Client: The target is a DUF732 domain-containing protein from Mycobacteriaceae: MSWVARFTAPLAAGCVPAVALVGAWITPATAHADDSSFMKYLNSHGYTARYADDEPISEPSVRALGHMICENLRVGRSVAVQAPNYPAWPQFILIAEAAQHELCPGV

The starting nanobody, numbered sequentially along its chain, is: QVQLQESGGGLVQAGGSLRLSCAASGSSFTIDAWGWYRQAPGKQRELVAAIPEDGYAIYANSVKGRFTISRDNAANTVYLQMNSLKPEDTAVYYCNVYVSPNPDSAESYWGQGTQVTVSS

Computed backbone of the complex, before any changes:
Amino acid sequence: MSWVARFTAPLAAGCVPAVALVGAWITPATAHADDSSFMKYLNSHGYTARYADDEPISEPSVRALGHMICENLRVGRSVAVQAPNYPAWPQFILIAEAAQHELCPGV
Amino acid sequence: QVQLQESGGGLVQAGGSLRLSCAASGSSFTIDAWGWYRQAPGKQRELVAAIPEDGYAIYANSVKGRFTISRDNAANTVYLQMNSLKPEDTAVYYCNVYVSPNPDSAESYWGQGTQVTVSS
């Protein structure tokens, strides 16, 4: 008459705390969310590399902007709050999307 | 490693001017951008001005036309000329740099901050 115990298995119970498969966590993704993936995102989503006056934007400049956007997000300044500061950057919203996706996911 | 040294803060009357300076020193590095940020008590830190590697300055709308960012690449120094100061400009001002110690990464460094107080 001991049927009770059979169904208490839902809990996947962290049966696996031992999932210290950490070693497999090779992609400490945070360590590899880097400037290359940010630039690749931009280039595959229609980034034109032009300021509002049609002068070319250098790659170091847009990389620095992406990191500045992330720093402001970390202190609670939304993309919408930041955007008015960047009138020379016509693709600021795209750059902010790329930064959130590739430089600071989870912010 | 990069060390930043800020100077030029202080107390000034409304309508006055101040010039902030920030010098970078340390190992060989390439500066991708300089920035000036500020934080007033009880407020979020905000970008004031930045100058990317290609020299296209960025300004917060609240300071545009009054503040000018400039740099001296030979001296590894950035400046913020602040004119027509208002009490709302009262804050701690921080210098920031983004550097690329290698092609795959960027690092940021912050100064300790300098107080600017604008009295009415």
């Amino acid at each position: 008459m001991s049927w009770v115990a059979r169904f208490t298995a839902p809990l996947a119970a962290g049966c696996v705390p031992a999932v210290a498969l950490v070693g497999a966590w090779i992609t400490p993704a945070t360590a590899h969310a880097d400037d290359s993936s940010f630039m690749k995102y931009l280039n595959s989503h229609g980034y034109t590399a032009r300021y509002a006056d049609d002068e070319p934007i250098s790659e170091p400049s847009v990389r620095a902007l992406g990191h500045m956007i992330c720093e402001n997000l970390r202190v609670g300044r939304s993309v919408a709050v930041q955007a008015p500061n960047y009138p020379a950057w016509p693709q600021f919203i795209l750059i902010a999307e790329a930064a959130q996706h590739e430089l600071c996911p989870g912010v | 490693q990069v060390q930043l040294q800020e100077s030029g803060g202080g107390l000034v009357q409304a309508g006055g001017s101040l010039r902030l300076s920030c010098a970078a020193s340390g190992s060989s590095f390439t500066i991708d951008a300089w920035g000036w940020y500020r934080q007033a008590p009880g407020k979020q830190r905000e970008l004031v001005a930045a100058i990317p590697e290609d020299g296209y300055a960025i300004y917060a709308n609240s300071v545009k036309g009054r503040f000018t960012i400039s740099r001296d690449n030979a001296a590894n120094t950035v400046y913020l000329q602040m004119n027509s100061l208002k009490p709302e400009d009262t804050a701690v001002y921080y210098c920031n740099v983004y550097v690329s110690p290698n092609p795959d990464s960027a690092e940021s460094y912050w100064g300790q901050g300098t107080q600017v107080t604008v009295s009415s």

Consultant: All structures and effects of mutations here are inferred from computational predictions, not measured.

Client: What does the first round, Asp32Asn + Pro52Phe in the binder, do?

Consultant: It outperforms the starting design in silico and becomes the parent sequence. In CDR1, Asn32 rests against target Pro60 as aspartate did. In CDR2, Pro52 reached only target Ser61, whereas Phe52 also meets Ala64, Leu65, Met68 and Trp89. Covering that largely hydrophobic patch is the likely benefit, though the mutations are not separated.

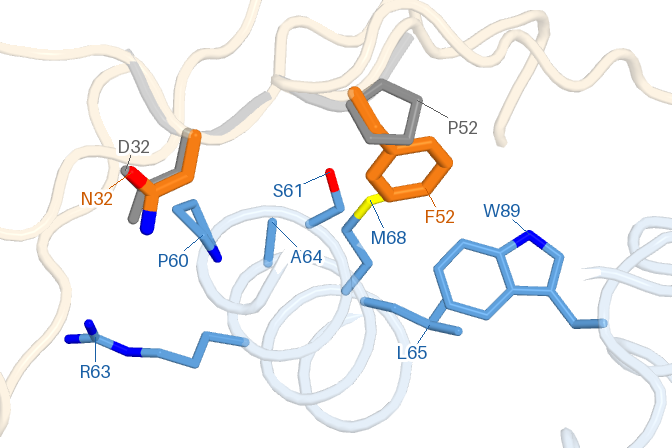
Asp32Asn + Pro52Phe near target Pro60, Leu65, Met68 and Trp89, with old side chains gray, new ones orange and target residues blue. These views use one predicted model apiece and draw its polar contacts as dashes; some don't hold up in repeat predictions, and the text doesn't count them.

Client: What about Tyr98Asn + Ser100Lys in CDR3?

Consultant: The pair ranks far worse. In the parent sequence, Tyr98 lies against target His67 and Met68, and Ser100 hydrogen-bonds to target Arg63. The variant has no reliable placement, but losing the ring or bringing a positive charge near arginine could each be costly.

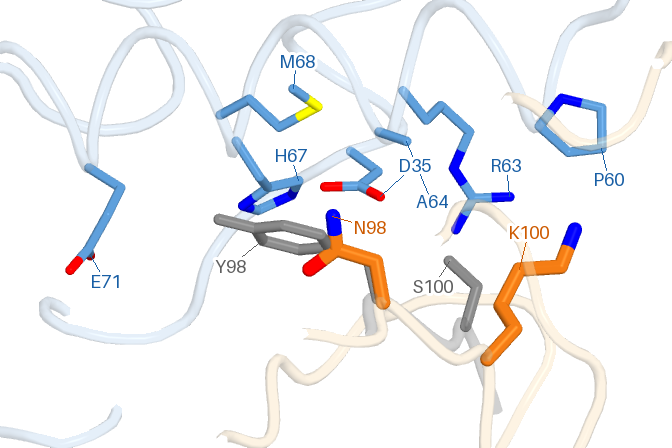
Tyr98Asn + Ser100Lys overlaid on the parent's pose, near target Arg63, His67 and Met68.

Client: And Glu53Thr + Tyr56Ser in CDR2?

Consultant: These are predicted to be very damaging, and the binding mode becomes uncertain. Glu53 had hydrogen-bonded to target Ser58 and, through backbone, Ser61, while touching Pro60. Tyr56 had leaned on target Tyr51 and Ala88, which a small serine would probably struggle to cover.

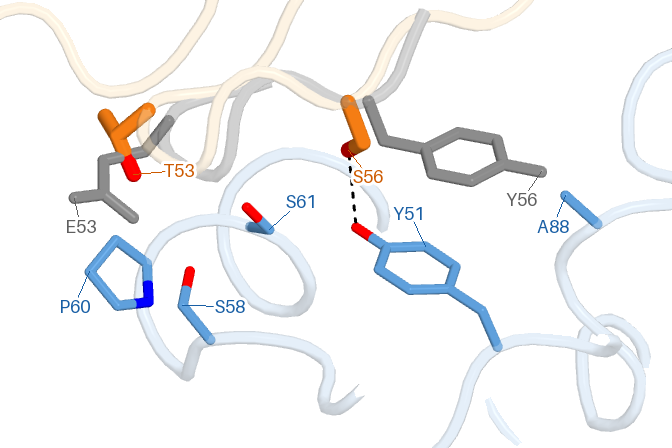
Glu53Thr + Tyr56Ser with target Tyr51, Ser58, Pro60, Ser61 and Ala88.

Client: How does Asp104Tyr fare in CDR3?

Consultant: It is predicted to be tolerated, ranking about level, and the parent sequence stays. Tyrosine removes a negative charge near target Asp34 but trades a hydrogen bond to Ser36 for packing, so the effects may cancel. The main-chain hydrogen bond with target Asp35 persists.

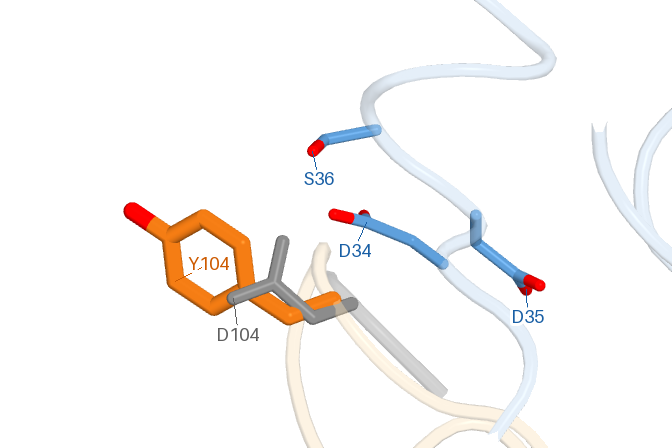
Asp104Tyr beside target Asp34, Asp35 and Ser36.

Client: What happens with Glu53Asn + Tyr98Gly?

Consultant: The modelled interface deteriorates sharply, leaving no dependable pose. Glycine has no side chain to replace the tyrosine ring on target His67 and Met68. That seems a likely cause, although Glu53's contacts around target Ser58 and Ser61 are also at stake.

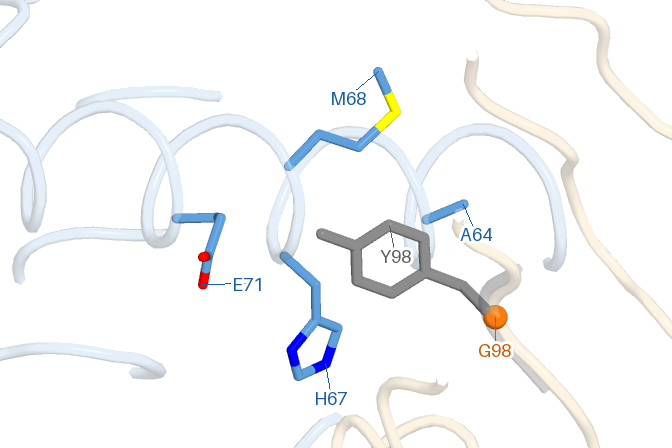
Tyr98Gly overlaid on the parent's pose, near target Ala64, His67 and Met68.

Client: And Asp54Thr + Ser100Gln?

Consultant: This variant underperforms badly in silico and cannot be placed with confidence. In CDR2, Asp54 had hydrogen-bonded to target Tyr51, Ser61 and the backbone of Ser58. Threonine is unlikely to reproduce that carboxylate network, and the longer glutamine may disturb Ser100's bond to target Arg63.

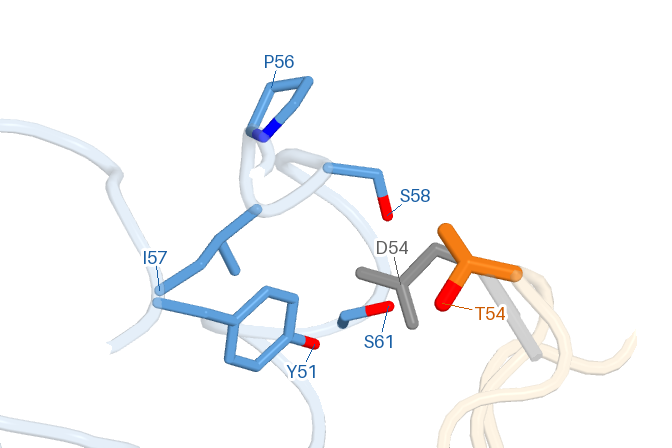
Asp54Thr overlaid on the parent's pose, near target Tyr51, Ser58 and Ser61.

Client: What comes of Ala33Trp + Asp104Leu?

Consultant: They rank much worse, again without a trustworthy pose. Ala33 in CDR1 only grazed target Ala64, and tryptophan may be too bulky there. Leucine gives up Asp104's hydrogen bond to target Ser36, but tyrosine did so harmlessly, so I suspect Trp33 more.

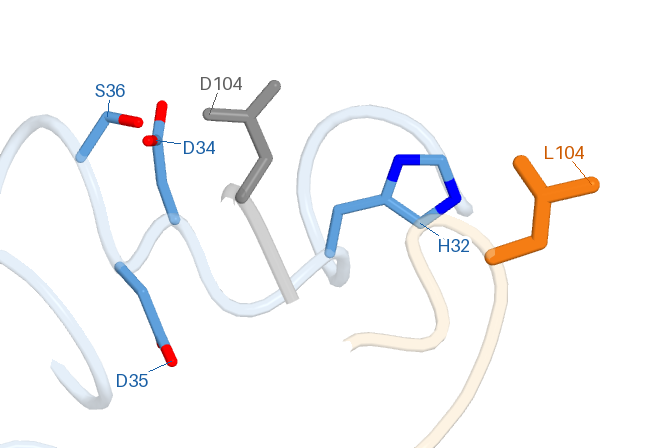
Asp104Leu overlaid on the parent's pose, near target Asp34, Asp35 and Ser36.

Client: How about Phe52Tyr + Tyr56His?

Consultant: The modelled interface deteriorates greatly. Tyr52 meets the same patch as phenylalanine, and His56 still touches target Tyr51 and Ala88. Elsewhere, binder Leu47 loses target Met68, and binder Asp104 loses its main-chain bond with Asp35. A hydroxyl may suit the greasy patch poorly, but the contacts do not clearly explain so large a drop.

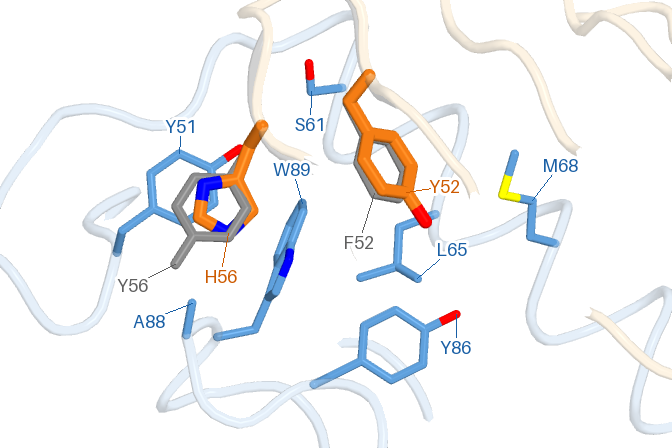
Phe52Tyr + Tyr56His near target Tyr51, Leu65, Met68 and Trp89, with the old binder overlaid on the new pose.

Client: What do Phe52Val + Asp54Met do?

Consultant: They are predicted to be severely damaging. Val52 keeps target Ser61 and Leu65 but lets go of Ala64, Met68 and Trp89. Met54 rests against target Glu55, with none of aspartate's hydrogen bonds. The binder shifts, plausibly because hydrophobic and polar anchors are weakened together.

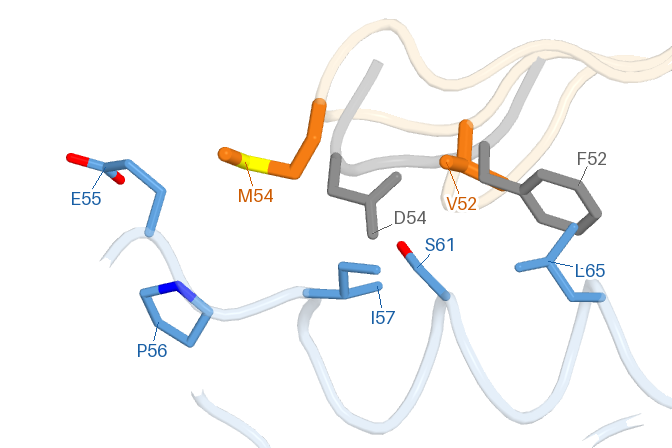
Phe52Val + Asp54Met near target Glu55, Ser61 and Leu65, with the old binder overlaid on the new pose.

Client: And Asp54Thr + Tyr98Val?

Consultant: That combination ranks far below the parent sequence. Thr54 only brushes target Tyr51, Ser58 and Ser61, where aspartate made hydrogen bonds. Val98 touches target Ala64 and His67 but misses Met68. Binder Glu46 gains a salt bridge to target Arg77, apparently too little to compensate.

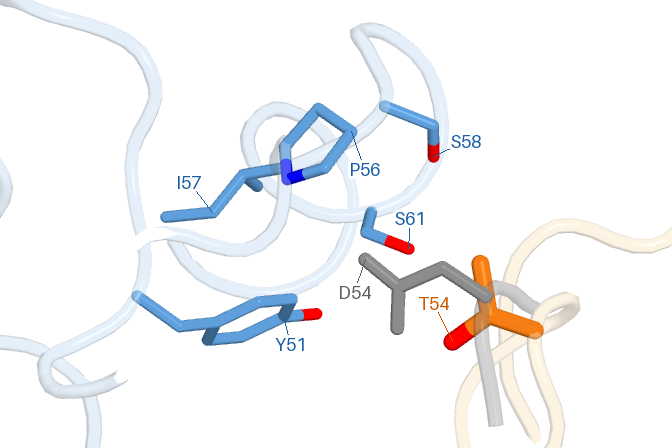
Asp54Thr with target Tyr51, Ser58 and Ser61.

Client: What is the effect of Asn32Val alone?

Consultant: It underperforms by a wide margin in silico. Valine sits against target Pro60 just as asparagine does, so the contacts offer no explanation. Perhaps this spot prefers a polar residue, or the branched side chain strains CDR1.

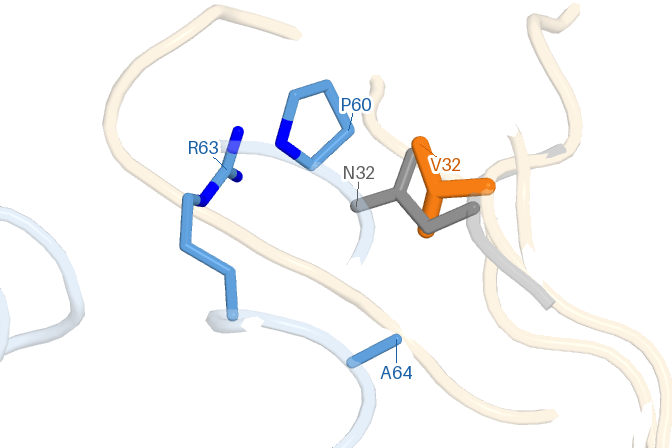
Asn32Val near target Pro60, Arg63 and Ala64.

Client: And Asn102Leu in CDR3?

Consultant: The ranking is essentially unchanged, and the mutation is not kept. Asn102 had a backbone hydrogen bond to target Arg63, whereas Leu102 makes only glancing contact with it. That bond therefore seems dispensable.

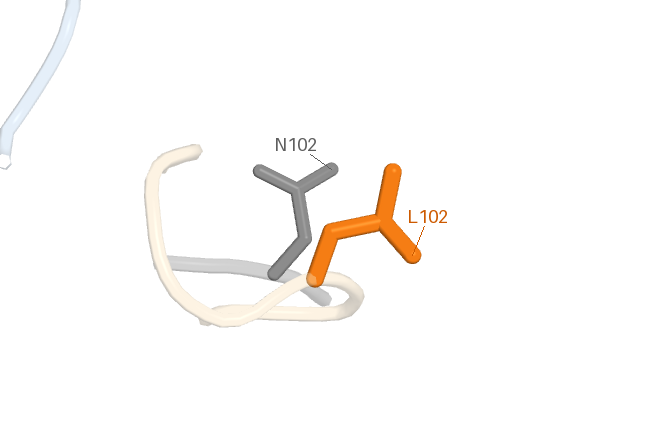
Asn102Leu, with no target residue close enough to be drawn.

Client: What about Ala106Thr, in the same loop?

Consultant: The modelled interface improves, and Thr106 joins the parent sequence. Alanine simply lay against target His67. Threonine keeps that contact and adds side-chain and backbone hydrogen bonds to target Asp35. A small hydroxyl donor suits a nearby carboxylate, which probably explains the gain.

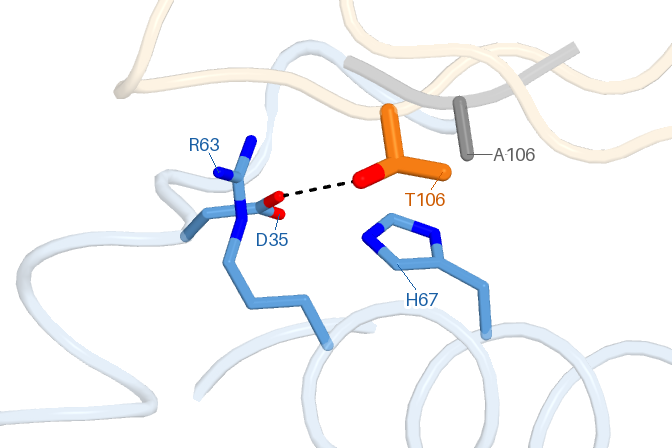
Ala106Thr with target Asp35, Arg63 and His67.

Client: How do Tyr98Leu + Ser100Tyr compare?

Consultant: They rank worse than the updated parent sequence. Leu98 contacts target Ala64 and Met68 but leaves His67. Tyr100 lies against target Arg63 without serine's hydrogen bond, and binder Asn102 loses its bond there too. The new packing seems a poor exchange.

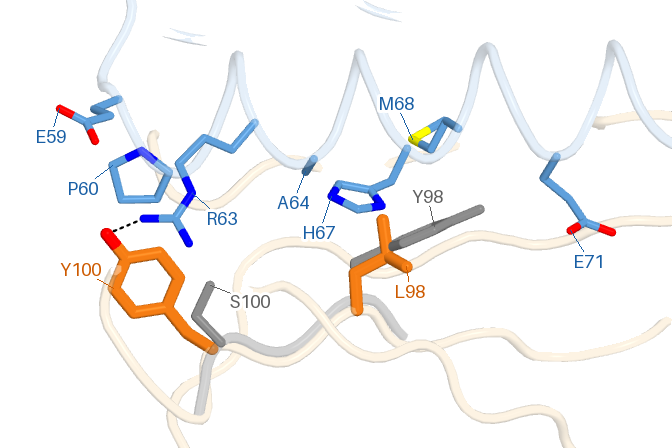
Tyr98Leu + Ser100Tyr near target Arg63, Ala64, His67 and Met68.

Client: And Ser108Glu in CDR3?

Consultant: It is predicted to be neutral and is not carried forward. Ser108 had no consistent target contact. Glutamate brings a negative charge near target Glu71, while binder Asn61 gains a backbone hydrogen bond to Asn85. These may offset each other, or both may matter little.

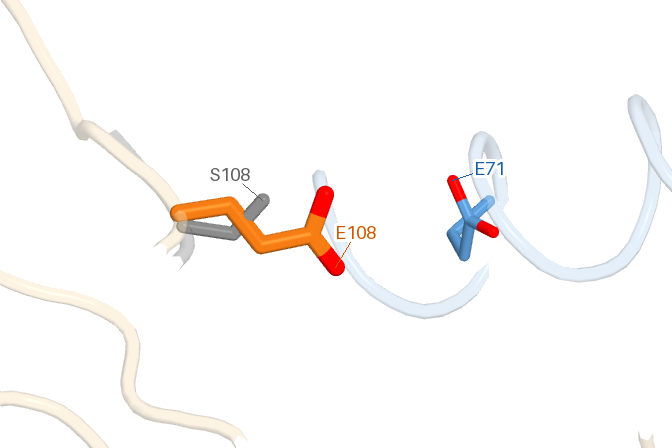
Ser108Glu beside target Glu71.

Client: What happens with Phe52Ala + Tyr98Leu?

Consultant: The variant underperforms in silico. Of phenylalanine's patch, Ala52 retains only target Ser61, while Leu98 again trades His67 for Ala64. Less coverage of the target helix is a reasonable explanation, though the cost cannot be divided between the mutations.

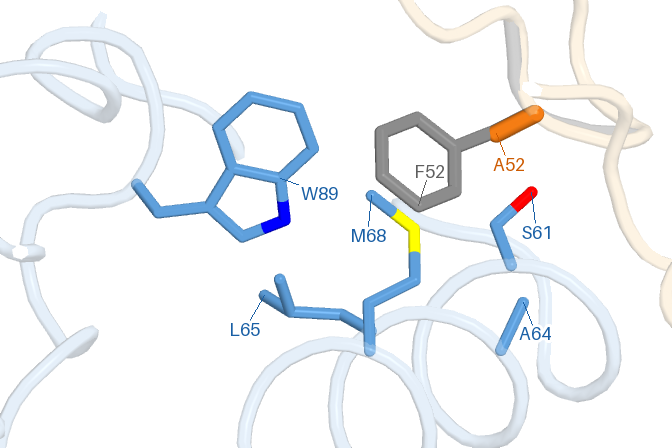
Phe52Ala near target Ser61, Ala64, Leu65, Met68 and Trp89.

Client: And Glu53Val + Ile58Ser in CDR2?

Consultant: Together they are predicted to be advantageous, and both are kept. Val53 gives up glutamate's hydrogen bonds and only skims target Ser58, Pro60 and Ser61. Binder Ser58 touches target Tyr86, as isoleucine did. Meanwhile, binder Phe52 reaches Tyr86, Asp54 gains a hydrogen bond to target Ser58, and binder Tyr37 meets target Glu71. The neighbors may simply settle better, and neither mutation can take sole credit. It also suggests that losing Glu53's bonds was not the main problem in earlier rounds.

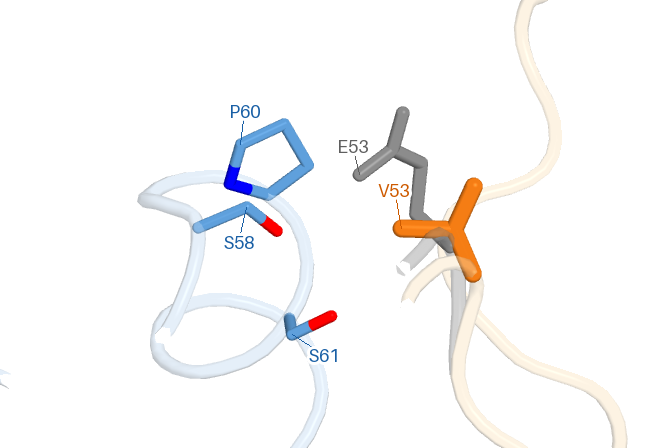
Glu53Val near target Ser58, Pro60 and Ser61.

Client: Which design is best overall?

Consultant: The one carrying Asp32Asn + Pro52Phe + Glu53Val + Ile58Ser + Ala106Thr. It ranks far better than the start, with a confidently predicted interface.

Its sequence is: QVQLQESGGGLVQAGGSLRLSCAASGSSFTINAWGWYRQAPGKQRELVAAIFVDGYASYANSVKGRFTISRDNAANTVYLQMNSLKPEDTAVYYCNVYVSPNPDSTESYWGQGTQVTVSS

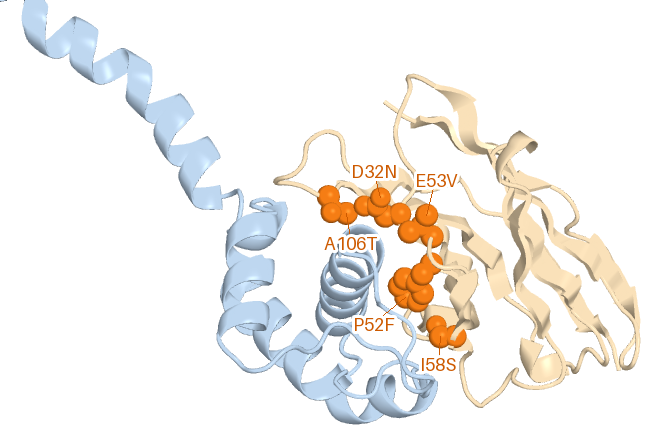
The final complex, with the target pale blue, the binder pale orange and side chains that differ from the start as orange spheres.

Client: So what does this target want from a binder?

Consultant: The predictions favor hydrophobic cover on the target helix around Met68, with polar contacts on either side. On the binder, that means phenylalanine at 52 against target Leu65, Met68, Tyr86 and Trp89, and tyrosine at 98 against His67 and Met68. They favor aspartate at 54 for hydrogen bonds to target Tyr51, Ser58 and Ser61, with Tyr56 also against Tyr51. Small hydroxyl residues suit 100 and 106, facing target Arg63 and Asp35. The binder's framework contributes too, including Arg45's salt bridge to target Glu71, though it is never varied.

Binder positions 102, 104 and 108 each accept a substitution, and Val53 with Ser58 is favored as a pair. The predictions argue against valine in place of Asn32, and probably against bulk at 33. They also discourage replacing Phe52, Asp54, Tyr56, Tyr98 or Ser100, although that evidence comes from paired mutations and is less certain for any single position.